# Fitting a Minibinder to a *Streptomyces* Anti-Sigma Factor Antagonist

A serine stands at the start of a helix in this *Streptomyces* anti-sigma factor antagonist, in a site that mixes hydrophobic side chains with lysines. The binder is a helical miniprotein of 63 residues.

Target: MDLHLETSQPREDVLVISIEGEVDVYTAPQLRDCFREQLQVGGTWGHVVLECSKVSFFDSTAIGVSVFILKSLRRRSPDGQLAVVVAAGGKIEKIMRITGLSKVYRVFESMDSCLAGLTPASVETPAA

Starting binder: SYERFLKLFKSEEEIREFFKLHDAKEEFERLLKENGGDVRETFKEYIERDEGLREAFEVRLAQ

Computed backbone of the complex, before any changes:
Amino acid sequence: MDLHLETSQPREDVLVISIEGEVDVYTAPQLRDCFREQLQVGGTWGHVVLECSKVSFFDSTAIGVSVFILKSLRRRSPDGQLAVVVAAGGKIEKIMRITGLSKVYRVFESMDSCLAGLTPASVETPAA
Amino acid sequence: SYERFLKLFKSEEEIREFFKLHDAKEEFERLLKENGGDVRETFKEYIERDEGLREAFEVRLAQ
Repeated sequence: MDLHLETSQPREDVLVISIEGEVDVYTAPQLRDCFREQLQVGGTWGHVVLECSKVSFFDSTAIGVSVFILKSLRRRSPDGQLAVVVAAGGKIEKIMRITGLSKVYRVFESMDSCLAGLTPASVETPAA
Repeated sequence: SYERFLKLFKSEEEIREFFKLHDAKEEFERLLKENGGDVRETFKEYIERDEGLREAFEVRLAQ
């Protein structure tokens, strides 16, 4: 099971978690723990982006982690959004459309469009 | 039960399409055969076993 995670903050208010490979019952805890570490460190970000264009496999465990991230984000940043960057025409995009999760997550086909679409939402560290 | 999640889909065909794309289609198809082709019952049985999907659909319904 190969999973590669990188974090970055291309904008003051945006935390990006870049995900490559397979997200399943064996690797999904790594994604959750990566996000939990970012919550502990804190910072100025109010939006979270899951960059998923290089994900080759995912199952419901991965979806469950994305819900955990969403719920945590809503507590930290009421104006913050969870966004997902997908491969155009890929499985993740189609699943988000079919299930209507695109009404819950913001869905974009590139990082450039994602950053342009997210309204600034920096947070104060004490409340969230 | 999980009957309320069925309203997230426009038709039984959308349910089938979802499971073709989700990396669990082999398991869904096995259950479907066991249920005599009953898509709605198979969906409910599958969802009973899958916490991740239940959590996602709960968030979708609560929007």

All structures and outcomes here are computed, and none has been checked by experiment. Each mutant is built on the baseline, the best design so far, and compared with it.

## Leucine 21 to glutamate, aspartate 23 to isoleucine

The way I see it, this pair is a non-event for predicted binding, and the baseline stays. Glu21 gives up packing on target Ile95 but forms a salt bridge with target Lys94. Ile23 loses the aspartate's contacts, including a salt bridge with target Lys91. One ion pair may offset the other.

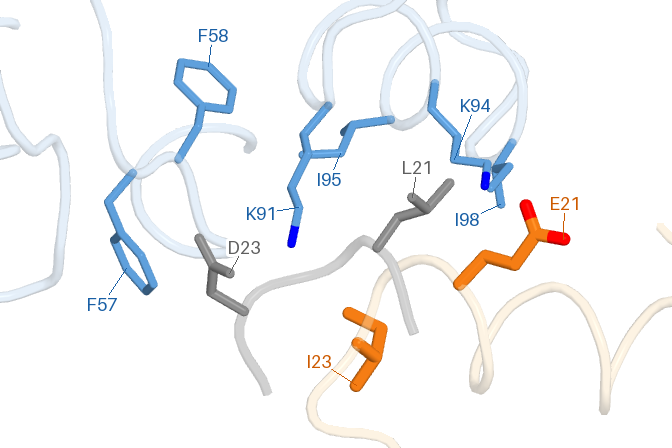
Glu21 and Ile23 near target Lys91, Lys94 and Ile95, with old side chains gray, new ones orange and target residues blue. The close-ups each come from a single predicted structure, whose polar contacts are dashed; the text goes by what most predictions agree on, which may be fewer bonds.

## Valine 59 to proline

The modelled interface after this substitution is plausibly as stable as before, and the baseline stays. Val59 packs on target Val104, whereas Pro59 has no lasting contact and the binder sits differently. The contacts do not explain the tolerance.

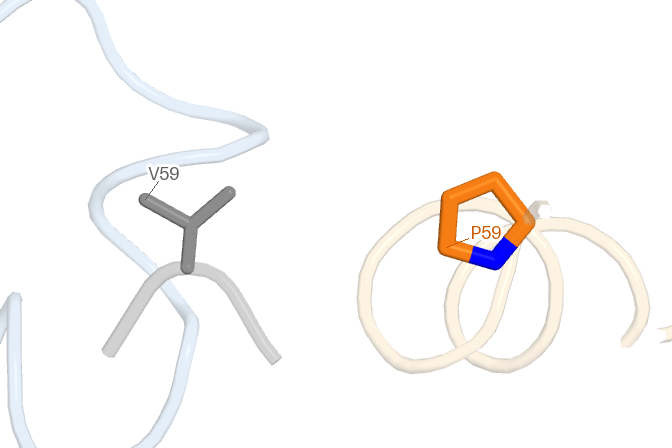
Valine 59 to proline, with the old binder laid onto the new pose.

## Aspartate 50 to glutamine

With Gln50, predicted affinity stays about where it was, so Asp50 remains. Both residues hydrogen-bond to target Ser60, suggesting that this loop contact needs no charge.

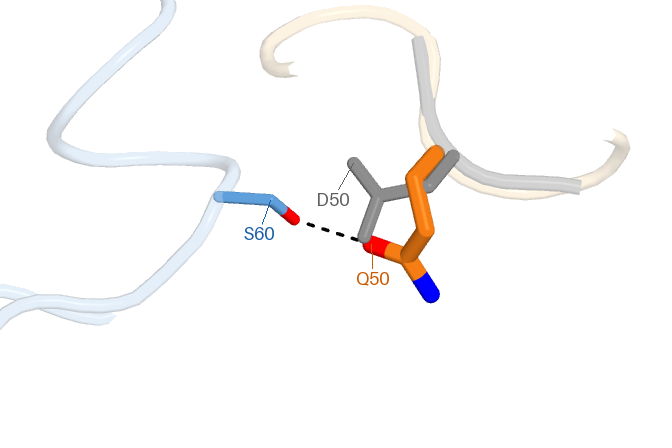
Aspartate 50 to glutamine beside target Ser60.

## Leucine 8 to alanine, arginine 60 to asparagine

Against the baseline, this mutant is predicted to be weaker and is dropped. Leu8 only grazes target Ile98, but Arg60 hydrogen-bonds to the backbone of target Gly100 and packs against target Val104. Asparagine may lack the reach, although the mutant has no reliable pose and either substitution could be responsible.

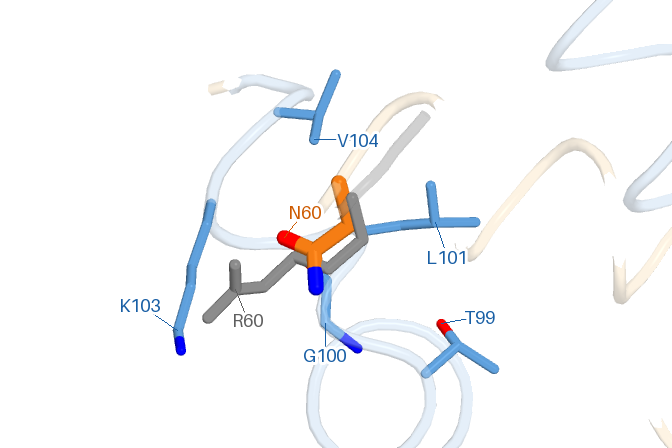
Arginine 60 to asparagine near target Gly100, Lys103 and Val104.

## Glutamate 55 to tyrosine

I read Tyr55 as a loss for predicted binding, and it is discarded. Glu55, in the binder's last helix, only brushes target Gly64 and Val67. A bulky ring may fit poorly there, but the mutant's placement is too uncertain to tell.

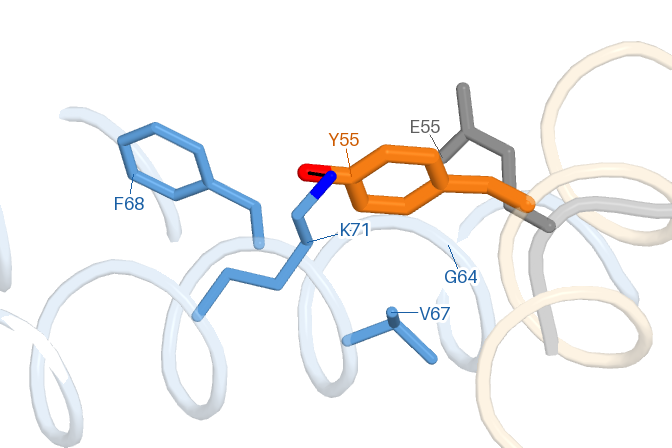
Glutamate 55 to tyrosine near target Gly64, Val67 and Lys71.

## Arginine 60 to leucine

The modelled interface with Leu60 is plausibly less stable, and Arg60 stays. Leucine removes a positive charge near target Lys103, but its side chain cannot donate a hydrogen bond, which may matter more. No dependable pose emerges.

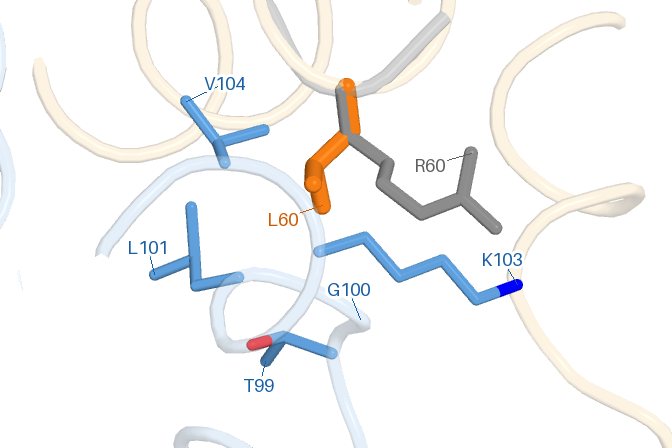
Arginine 60 to leucine near target Gly100 and Lys103.

## Leucine 21 to glutamine, aspartate 23 to lysine

With this pair, predicted affinity falls, and neither is kept. Gln21 makes the residue facing target Ile95 polar, while Lys23 reverses the charge that pairs with target Lys91. Repulsion is conceivable, though the pose is unresolved.

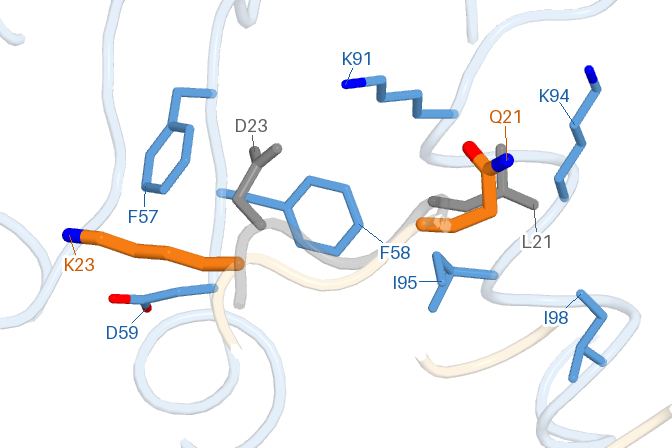
Gln21 and Lys23 near target Lys91, Lys94 and Ile95.

## Phenylalanine 9 to tryptophan, arginine 60 to leucine

Beside the baseline, this mutant is computed to be about equivalent and is not adopted. Trp9 extends the packing on target Ile98 to Thr99. Leu60 rests on target Gly100, Leu101 and Val104 without the arginine's hydrogen bond. Since Leu60 alone fares worse, the larger ring appears to compensate.

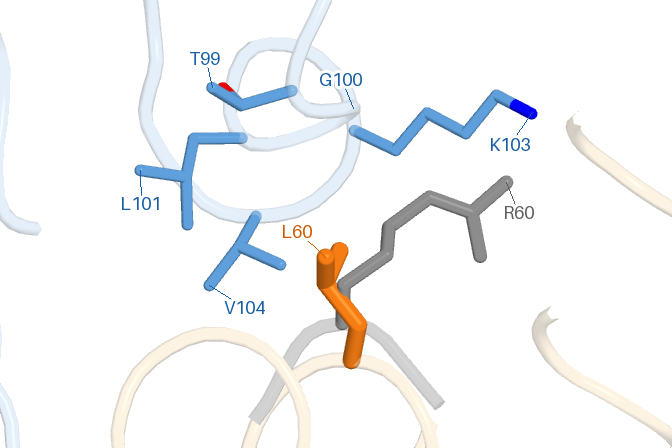
Arginine 60 to leucine near target Gly100, Leu101 and Val104.

## Leucine 21 to valine, phenylalanine 57 to glutamine

To my eye, this pair is a large loss for predicted binding, and it is dropped. In the baseline, Leu21 covers target Lys94 and Ile95, and the binder's Phe57 lies on target Thr99. Shortening one and making the other polar probably thins the hydrophobic face, but no trustworthy pose shows how.

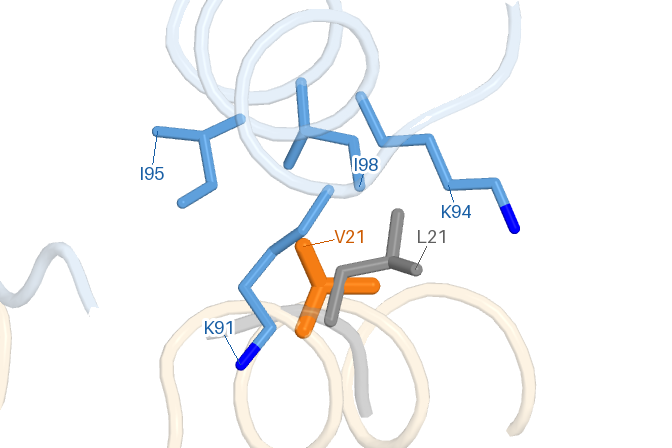
Leucine 21 to valine near target Lys94 and Ile95.

## Glycine 52 to asparagine

The modelled interface with Asn52 is plausibly far more stable, and this becomes the baseline. Gly52, in the last helix, scarcely reaches the target. Asparagine packs against target Ser60 and Gly64, and the binder's His22 gains a hydrogen bond to that serine's backbone. The new side chain seems to fill the space between two glycines.

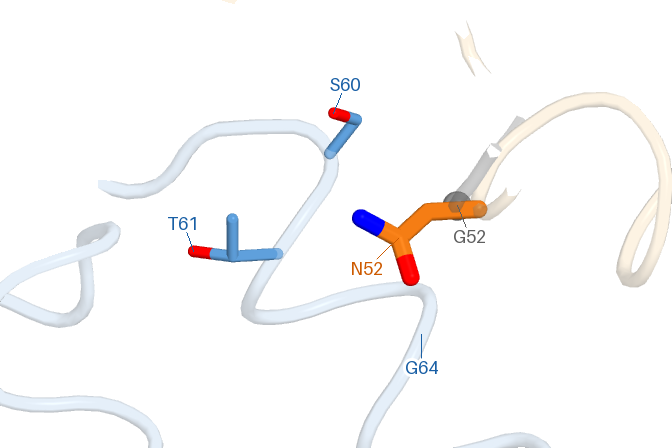
Glycine 52 to asparagine beside target Ser60, Thr61 and Gly64.

## Glutamate 17 to leucine, histidine 22 to phenylalanine

With these second-helix substitutions, predicted affinity rises, and both join the baseline. Leu17 keeps the contact with target Ile98, now with a nonpolar side chain. Phe22 forfeits the histidine's hydrogen bond but adds target Phe58, Ile63 and Ile95 to its contacts with Asp59 and Ser60. Greater hydrophobic burial is a likely reason, though the credit cannot be divided.

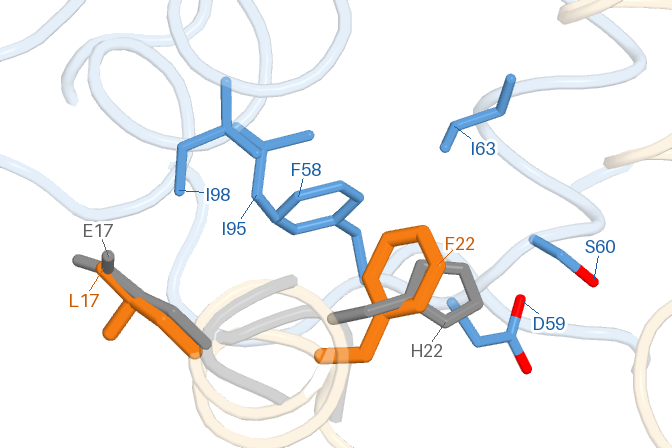
Leu17 and Phe22 with target Phe58, Ile63, Ile95 and Ile98.

## Phenylalanine 18 to isoleucine

Against the baseline, the Ile18 mutant is predicted to be weaker, so Phe18 stays. Isoleucine retains target Ile95 and Thr99 and adds Ile98, while the binder's Arg60 leaves target Val104. Touching more residues need not mean fitting better, and the flat ring may suit this patch more closely.

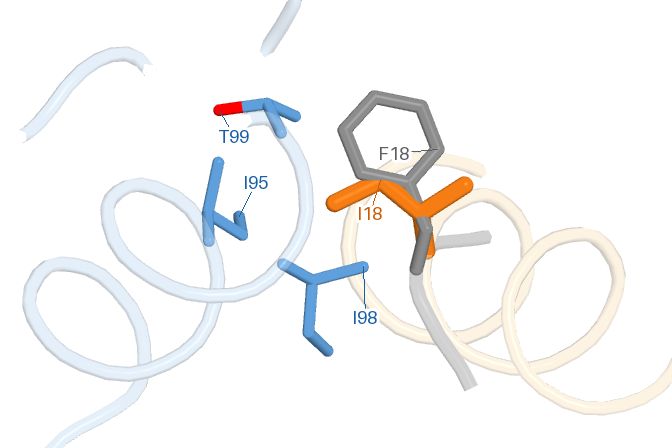
Phenylalanine 18 to isoleucine beside target Ile95, Ile98 and Thr99.

## Arginine 60 to tyrosine

As I see it, Tyr60 is a large loss for predicted binding, and it is discarded. The ring packs on target Gly100, Lys103 and Val104, but the hydrogen bond to the Gly100 backbone disappears. Packing alone seems a poor replacement for arginine's long, flexible donor.

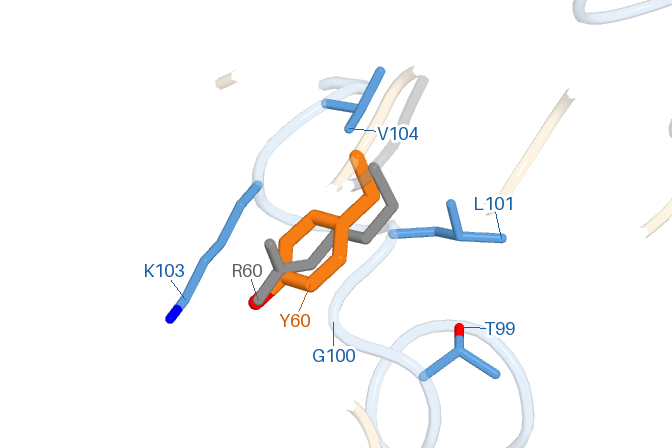
Arginine 60 to tyrosine near target Gly100, Lys103 and Val104.

## Leucine 21 to aspartate, aspartate 23 to methionine

The modelled interface after this pair is plausibly less stable, and the baseline stays. Asp21 abandons target Lys94 and Ile95 and only skims Lys91. Met23 lies on target Asp59 and Ser60 and loses the Lys91 salt bridge. Unlike Glu21 earlier, the shorter acid supplies no replacement ion pair, which may explain the difference.

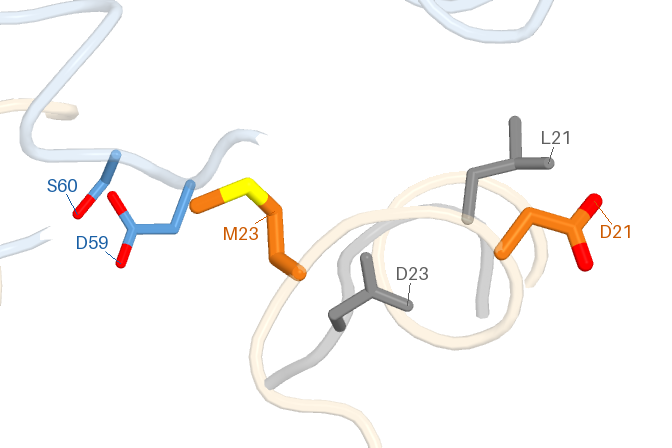
Asp21 and Met23 with target Asp59 and Ser60, the old binder laid onto the new pose.

## Glutamate 55 to aspartate, valine 59 to leucine

With this pair, predicted affinity rises, and both enter the baseline. Asp55 loses a salt bridge to target Lys71 and most contact with target Val67, while Leu59 shifts from target Val104 onto Val67. The binder's Asn52 gains a hydrogen bond to the backbone of target Ser60, and its Ala56 packs on target Leu101. Together, the substitutions may seat the last helix better.

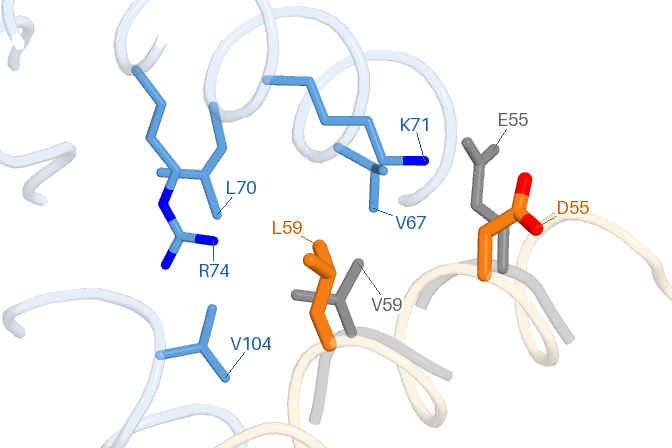
Asp55 and Leu59 near target Val67, Lys71 and Val104.

## Leucine 17 to glutamate, lysine 44 to valine

Compared with the baseline, this mutant is computed to be weaker and is dropped. Position 17 touches target Ile98 either way, and position 44 makes no lasting target contact. Leucine probably suits the isoleucine better, but Val44 could act through the binder's fold.

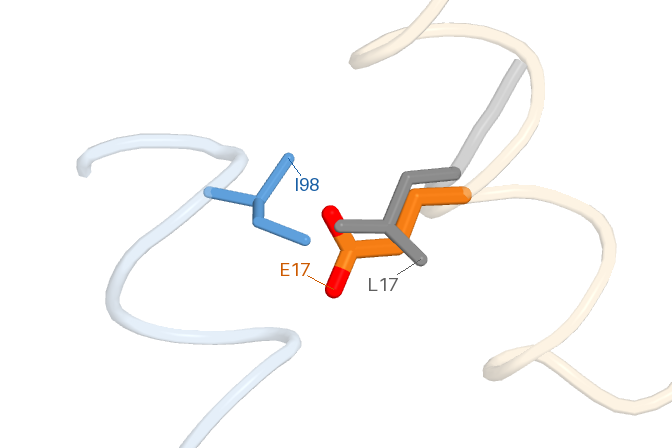
Leucine 17 to glutamate beside target Ile98.

## What the target wants from a binder

The best design carries Leu17, Phe22, Asn52, Asp55 and Leu59. It is predicted to bind far better than the start, with a confidently modelled interface.

Final binder: SYERFLKLFKSEEEIRLFFKLFDAKEEFERLLKENGGDVRETFKEYIERDENLRDAFELRLAQ

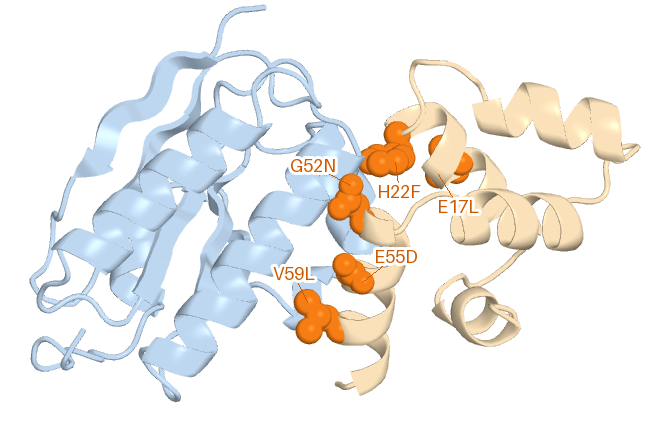
The final complex, with the target pale blue, the binder pale orange and substituted side chains as orange spheres.

The predictions favor hydrophobic cover for target Ile95, Ile98 and Thr99, supplied by the binder's Phe9, Leu17, Phe18, Leu21, Phe22 and Phe57. Around target Ser60, they favor polar partners: asparagine at binder position 52, the clearest single gain, and aspartate or glutamine at 50. Arginine at binder position 60 suits the backbone of target Gly100 despite the neighboring Lys103, and leucine at 59, paired with Asp55, covers target Val67.

In the binder, the predictions disfavor tyrosine at 55, isoleucine at 18, and leucine or tyrosine alone at 60. Shortening Leu21 or making it polar, tried only in pairs, is tolerated only in the mutant where glutamate reaches target Lys94.